Shaping a minibinder against a Clostridium DUF1284 domain-containing protein

How does a helical binder grip a surface made largely of loops, where exposed backbone and charged side chains sit among scattered hydrophobic patches? Covering the greasy parts is useful, but any polar group buried along the way needs a partner to replace its water. That was the problem posed by this site on a DUF1284 domain-containing protein from Clostridium.

Target sequence: MLLLRPHHINCIFFYKGLGYSEDFVKGMNSVLKLIKENPNIEIKLIVKCDKLCDNCPNMQLNNVCITKENVARLDYNTLEIYNLKENQEYAFNEIINIIYKNFNSNKFHKICSSCNWYKEGVCNDNIIADHLKNWSF

Starting binder: QTLREEIDEFMKKMKRLARRKAKILLRKLRKKGLSDIEARFKAHSSLMKTATKAVFEFAKKHNLSEEEVSKIANELNDFMFEVLKAQ

The 87-residue binder faced the target with its second and third helices. Every structure and outcome here came from comparing computed models, and nothing was measured. Each design was judged against the parent sequence, meaning the best one up to that point, and all swaps were made on the binder.

1. The first design combined S45→E and F81→M. S45, in helix 2, had hydrogen-bonded to the backbone of target Y20 and touched P57, while F81, in helix 3, had rested on target N116, W117 and E120. The pair was predicted to make a far poorer binder. No reliable complex emerged. Crowding by the larger, charged glutamate and loss of the aromatic ring were both plausible causes.

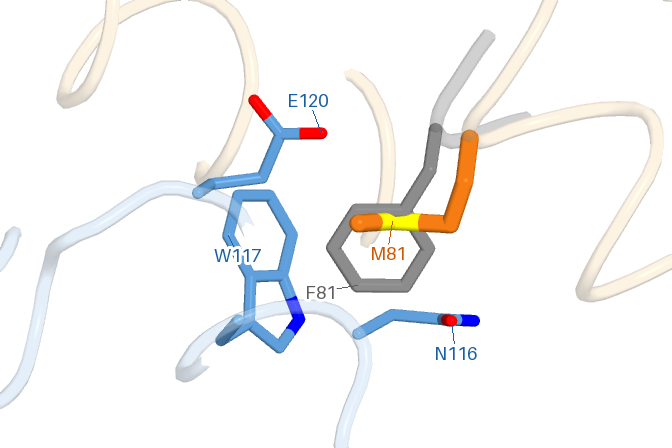
F81→M beside target N116, W117 and E120, with the old side chain gray, the new one orange and target residues blue. In every panel, a dashed line is a polar contact in that particular model; only those that persist from model to model count as bonds in the text.

2. F41→M came with T52→I, both in helix 2. F41 had covered target L18, G19, Y20 and W117, and T52 had hydrogen-bonded to the target's P57 backbone amid N58, Q60 and I66. The swaps rendered the modelled binder less sticky toward the target, and its placement became uncertain. Isoleucine lacks threonine's hydroxyl and methionine lacks a flat ring, so either could have been responsible.

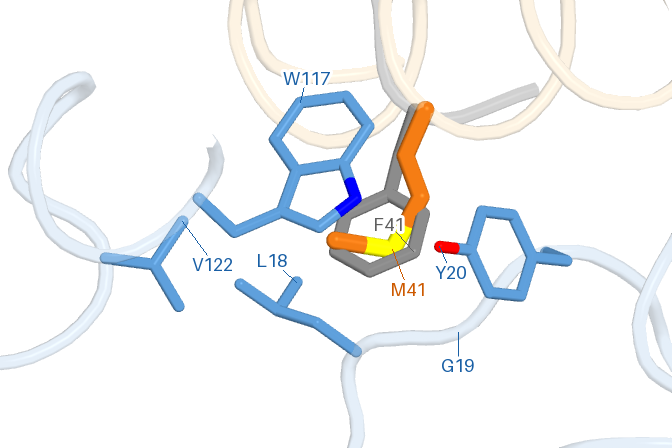
F41→M with target L18, G19, Y20, W117 and V122.

3. F56→L and F81→I replaced two rings with aliphatic side chains. F56, in helix 2, had lain against target Q60 and N62, and F81 against the patch around target W117. This design was expected to bind less tightly. It had no dependable bound geometry to inspect, but hydrophobicity alone was apparently insufficient at one or both positions.

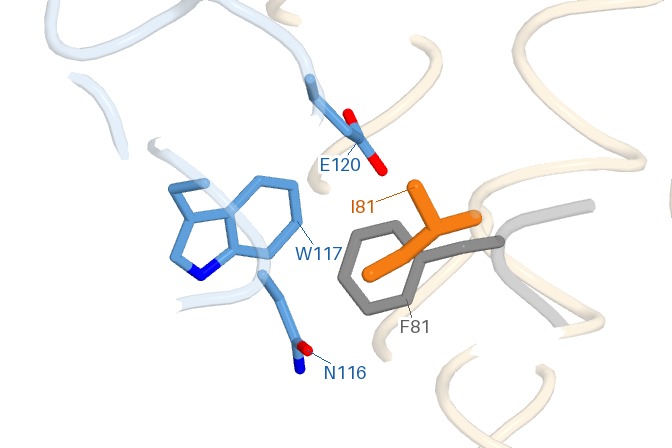
F81→I near target N116, W117 and E120.

4. Next came M48→R with N74→T. M48, in helix 2, had leaned on target P57 and N58, while N74, in helix 3, had touched target T67 and hydrogen-bonded to N70. The predicted result was a large loss relative to the parent sequence, with no convincing docking. Arginine may have been hard to fit against the loop, or threonine too short to keep the hydrogen bond.

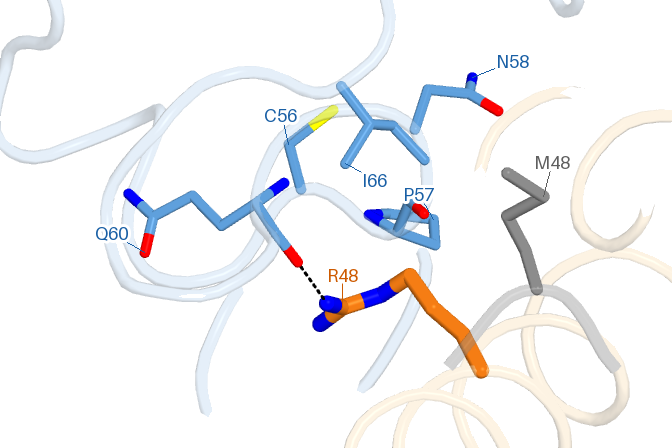
M48→R among target P57, N58, Q60 and I66.

5. M48→A trimmed the side chain touching target P57 and N58, and E66→K reversed a helix 3 charge that had formed a salt bridge with target K68. Basically, the pair pushed predicted binding sharply downward. The model could not settle on an arrangement. A gap at the loop and repulsion between lysines were both reasonable suspects.

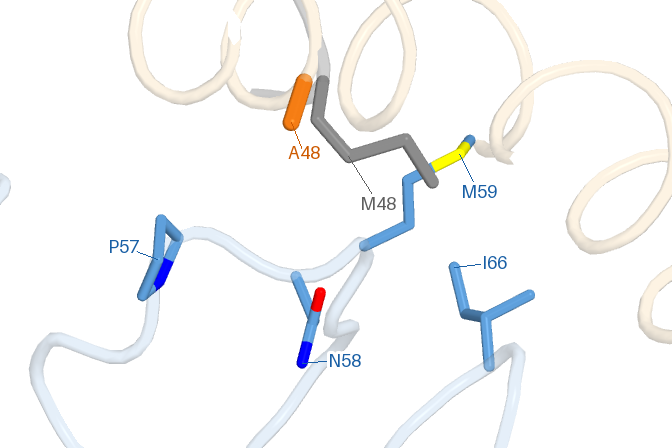
M48→A near target P57, N58, M59 and I66.

6. M48→H was tried alone, putting a polar ring where methionine had met target P57 and N58. The predicted effect was much weaker binding. With no trustworthy complex, the cause stayed unclear, although a rigid ring has fewer ways to fit its surroundings than a flexible methionine.

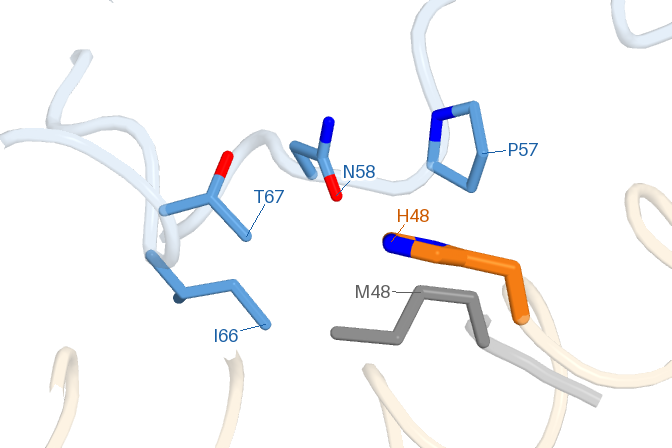
M48→H with target P57, N58, I66 and T67.

7. K42→R was paired with S70→D. K42, in helix 2, had only grazed target G19, Y20 and S21, while S70, in helix 3, had hydrogen-bonded to the backbone of target E69. The swaps were predicted to give a better binder, and this became the parent sequence. R42 hydrogen-bonded to the target's G19 backbone, lay along Y20 and S21, and formed a salt bridge with E22. D70 kept the backbone bond despite sitting near the like charge of target E69. Arginine's new contacts offered the easier explanation, but neither swap was tested alone.

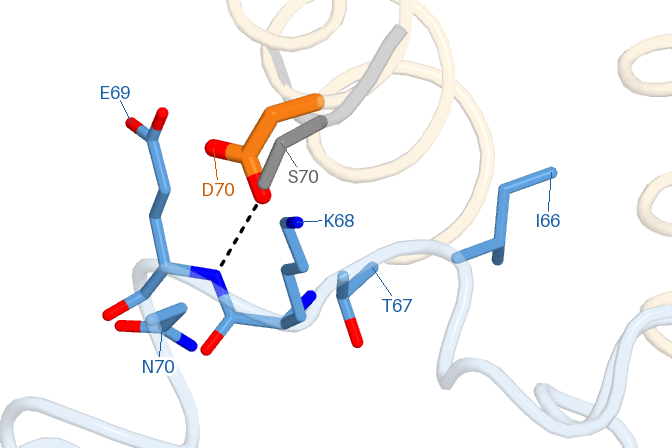
S70→D beside target I66, T67, K68, E69 and N70.

8. D70→R reversed the charge on the residue that had bonded to the backbone of target E69 and sat near its carboxylate. This made the binder less sticky in the prediction, and left its position in doubt. Pairing opposite charges was evidently too simple a rule here. Perhaps a short side chain that could accept a backbone hydrogen bond mattered more.

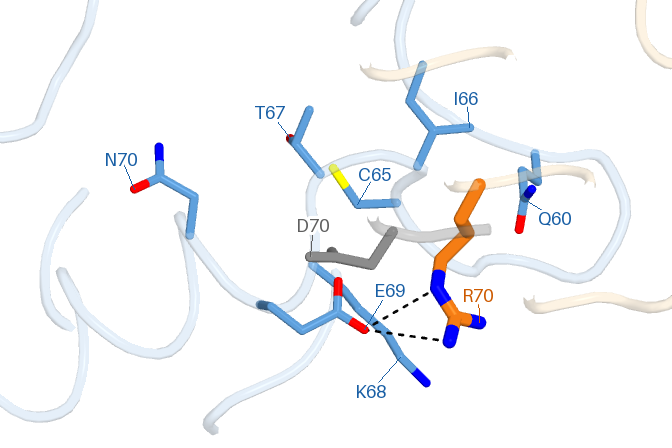
D70→R near target I66, T67, K68, E69 and N70.

9. I37→E and M48→E put two acids on helix 2. I37 had nestled against target L18, W117 and V122, and M48 against target P57 and N58. The design was expected to bind far less tightly, and no credible complex formed. Stripping water from carboxylates next to nonpolar groups was a likely cost, though it could not be assigned to either position.

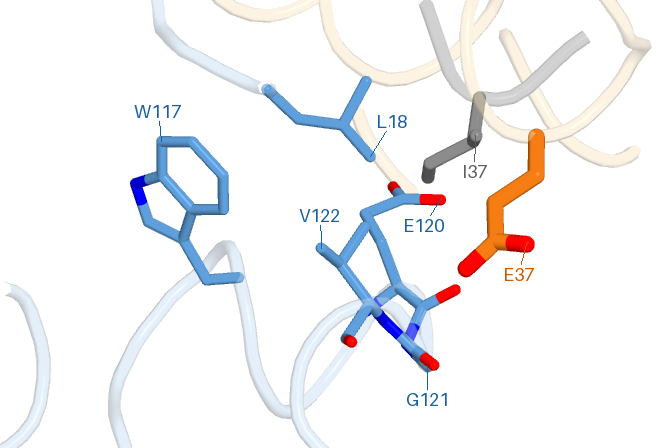
I37→E with target L18, W117, E120 and V122.

10. F41→Q changed the ring spanning target L18, G19, Y20 and W117, while K85→R changed a helix 3 lysine salt-bridged to target E120. Computed binding showed a loss relative to the parent sequence. R85 kept the bridge, and Q41 gained a hydrogen bond to the target's G19 backbone but let go of L18 and Y20. Binder I37 also lost target L18, and binder R42 its bridge to target E22. The new hydrogen bond probably failed to repay the lost hydrophobic cover.

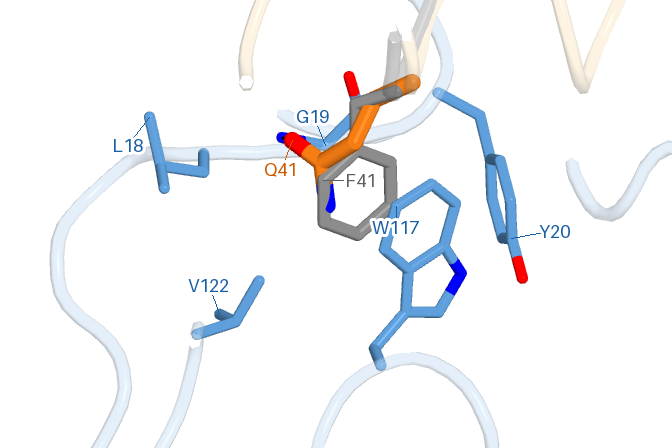
F41→Q among target L18, G19, Y20, W117 and V122.

11. F81→S, on its own, removed the ring lying over target N116, W117 and E120. It drove predicted binding steeply downward, with no well-defined complex. This isolated position 81 as important and, together with the methionine and isoleucine designs, suggested that the patch needed a broad aromatic face.

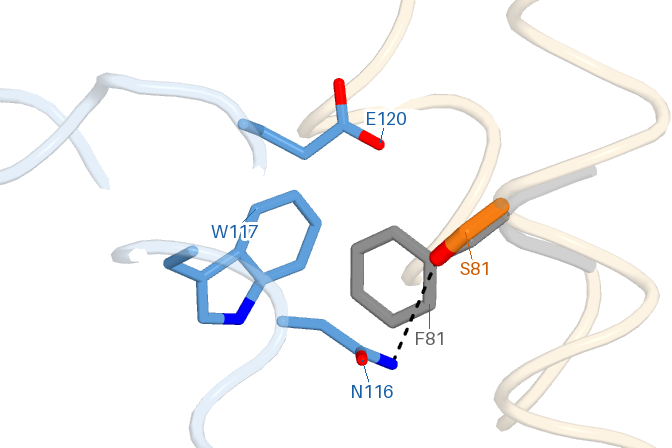
F81→S beside target N116, W117 and E120.

12. F56→Y added a hydroxyl to the ring touching target Q60 and N62, and D70→H replaced the aspartate bonded to the target's E69 backbone. The expected effect was weaker binding. Y56 now touched target Q60 and I66, and H70 bonded to the backbone of target I66 instead. Elsewhere, binder T52 lost its bond to target P57, binder M48 left target N58, and the bridge from binder R42 to target E22 broke. Such scattered changes suggested that the whole binder had shifted.

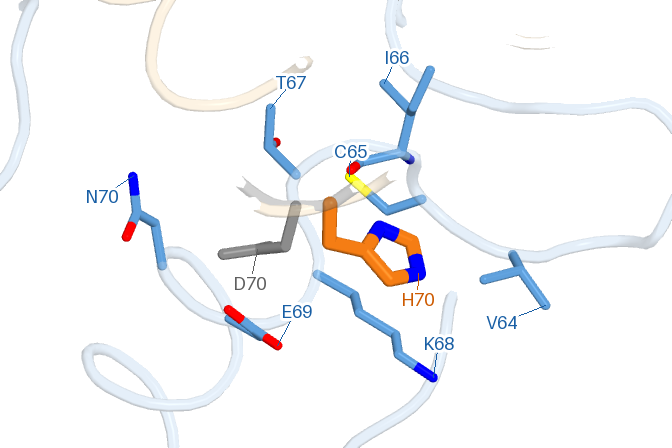
D70→H with target I66, T67, K68, E69 and N70.

13. N77→Q lengthened a helix 3 amide that had hardly reached target N58 and N116. Against the parent sequence, it was predicted to give a better binder, and it was carried forward. Q77 hydrogen-bonded to target N58, presumably because the extra methylene closed the distance. The gain came even though binder R42 lost its bridge to target E22 and binder S45 its contact with target P57.

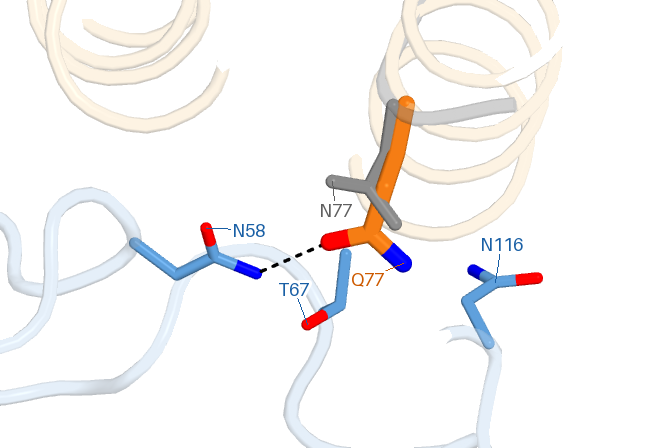
N77→Q near target N58, T67 and N116.

14. S45→G was combined with F56→Y. S45 had hydrogen-bonded to the target's Y20 backbone, and F56 had rested on target Q60 and N62. The pair rendered the modelled binder stickier, and both swaps entered the parent sequence. G45 only brushed target Y20 and P57, while Y56 kept the old ring's partners. Binder H44 now reached target Y20, and binder R42 touched target E22. Removing the serine side chain may have let helix 2 settle closer, but the credit could not be divided.

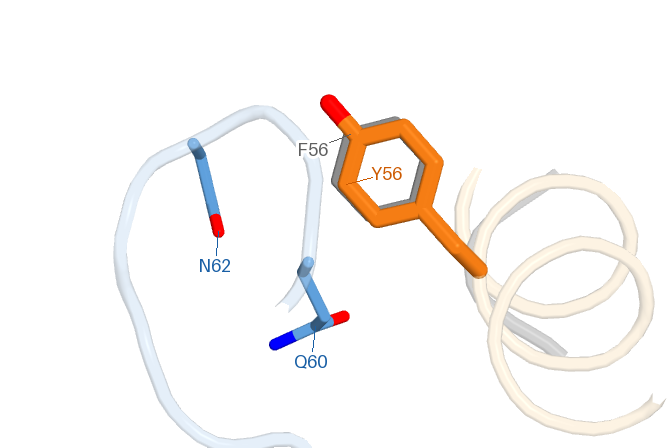
F56→Y beside target Q60 and N62.

15. F41→M and M48→H were then made together. F41 had been in contact with target L18, G19, Y20, W117 and V122, and M48 with target P57 and N58. The binder was expected to hold less tightly. M41 no longer reached target Y20 or V122, and H48 touched only target P57. Binder I37 also left target W117, and binder D78 lost its hydrogen bond to target N116. Thinner packing around the tryptophan was a plausible cause.

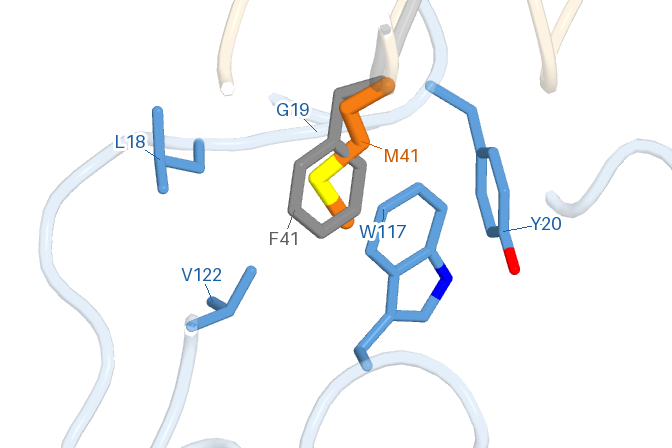
M41, from F41→M, among target L18, G19, Y20, W117 and V122.

16. M48→H was repeated alone in the current parent sequence, where methionine still met target P57 and N58. The predicted result was rough parity, so the parent stayed. H48 kept target P57 and hydrogen-bonded to N58, perhaps offsetting small packing losses elsewhere. That pointed to F41→M as the main liability in design 15. The same M48→H swap had fared very badly in design 6, so its effect seemed to depend on the surrounding sequence, for reasons the contacts did not reveal.

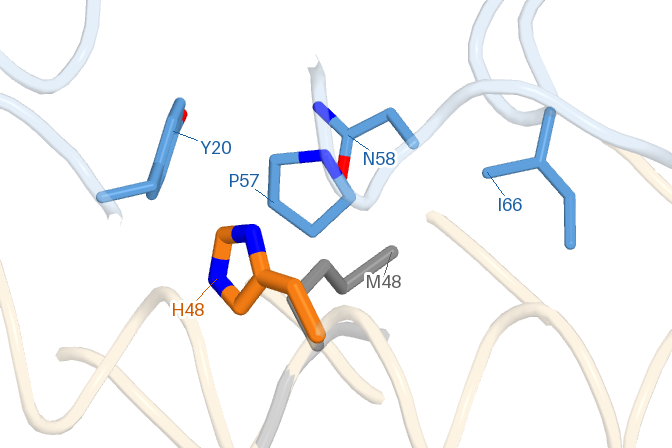
M48→H with target Y20, P57, N58 and I66.

17. R40→Y and E66→W exchanged charges for aromatics. R40, in helix 2, had formed a salt bridge with target E120, and E66 one with target K68. The swaps pushed computed binding downward. Y40 hydrogen-bonded to target E120, W66 lay against target V64 and K68, and binder D70 gained a bridge to target R73. However, both original bridges were gone, binder I37 and H44 left target W117, and binder F41 left target G19. The new contacts apparently did not cover those losses.

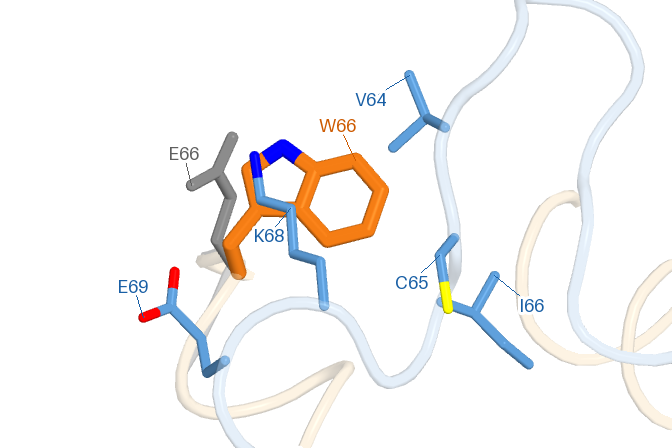
E66→W near target V64, I66, K68 and E69.

The best overall was design 14, carrying K42→R, S45→G, F56→Y, S70→D and N77→Q. It was predicted to bind far better than the starting binder, with a confidently modelled interface.

Final binder: QTLREEIDEFMKKMKRLARRKAKILLRKLRKKGLSDIEARFRAHGSLMKTATKAVYEFAKKHNLSEEEVDKIANELQDFMFEVLKAQ

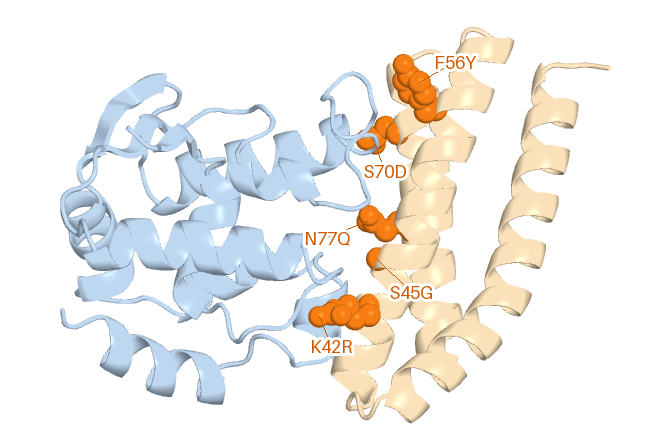
The final complex, with the target pale blue, the binder pale orange and side chains that differ from the start as orange spheres.

So what did this target want? The predictions favored phenylalanine at binder positions 41 and 81, with a hydrophobic I37 alongside, covering the target surface around L18, Y20 and W117. Along the target's P57 to I66 loop, they favored methionine at binder position 48, with histidine tolerated only in the later sequence, and kept the hydroxyl of T52 and an aromatic ring at 56.

The favored polar residues on the binder had the right reach: R42 to the target's G19 backbone, a short D70 to the target's E69 backbone and Q77 to target N58. Binder N74 and D78 kept their hydrogen bonds, while salt bridges joined binder R40 and K85 to target E120 and binder E66 to target K68. Position 45 did best small.

The predictions argued against giving up either phenylalanine, placing acids on the packed face of helix 2, using bulky residues at 70, or trading away the salt bridges. Much of that evidence came from paired swaps, so the firmest single-position lessons were to keep F81, avoid arginine at 70 and use glutamine at 77.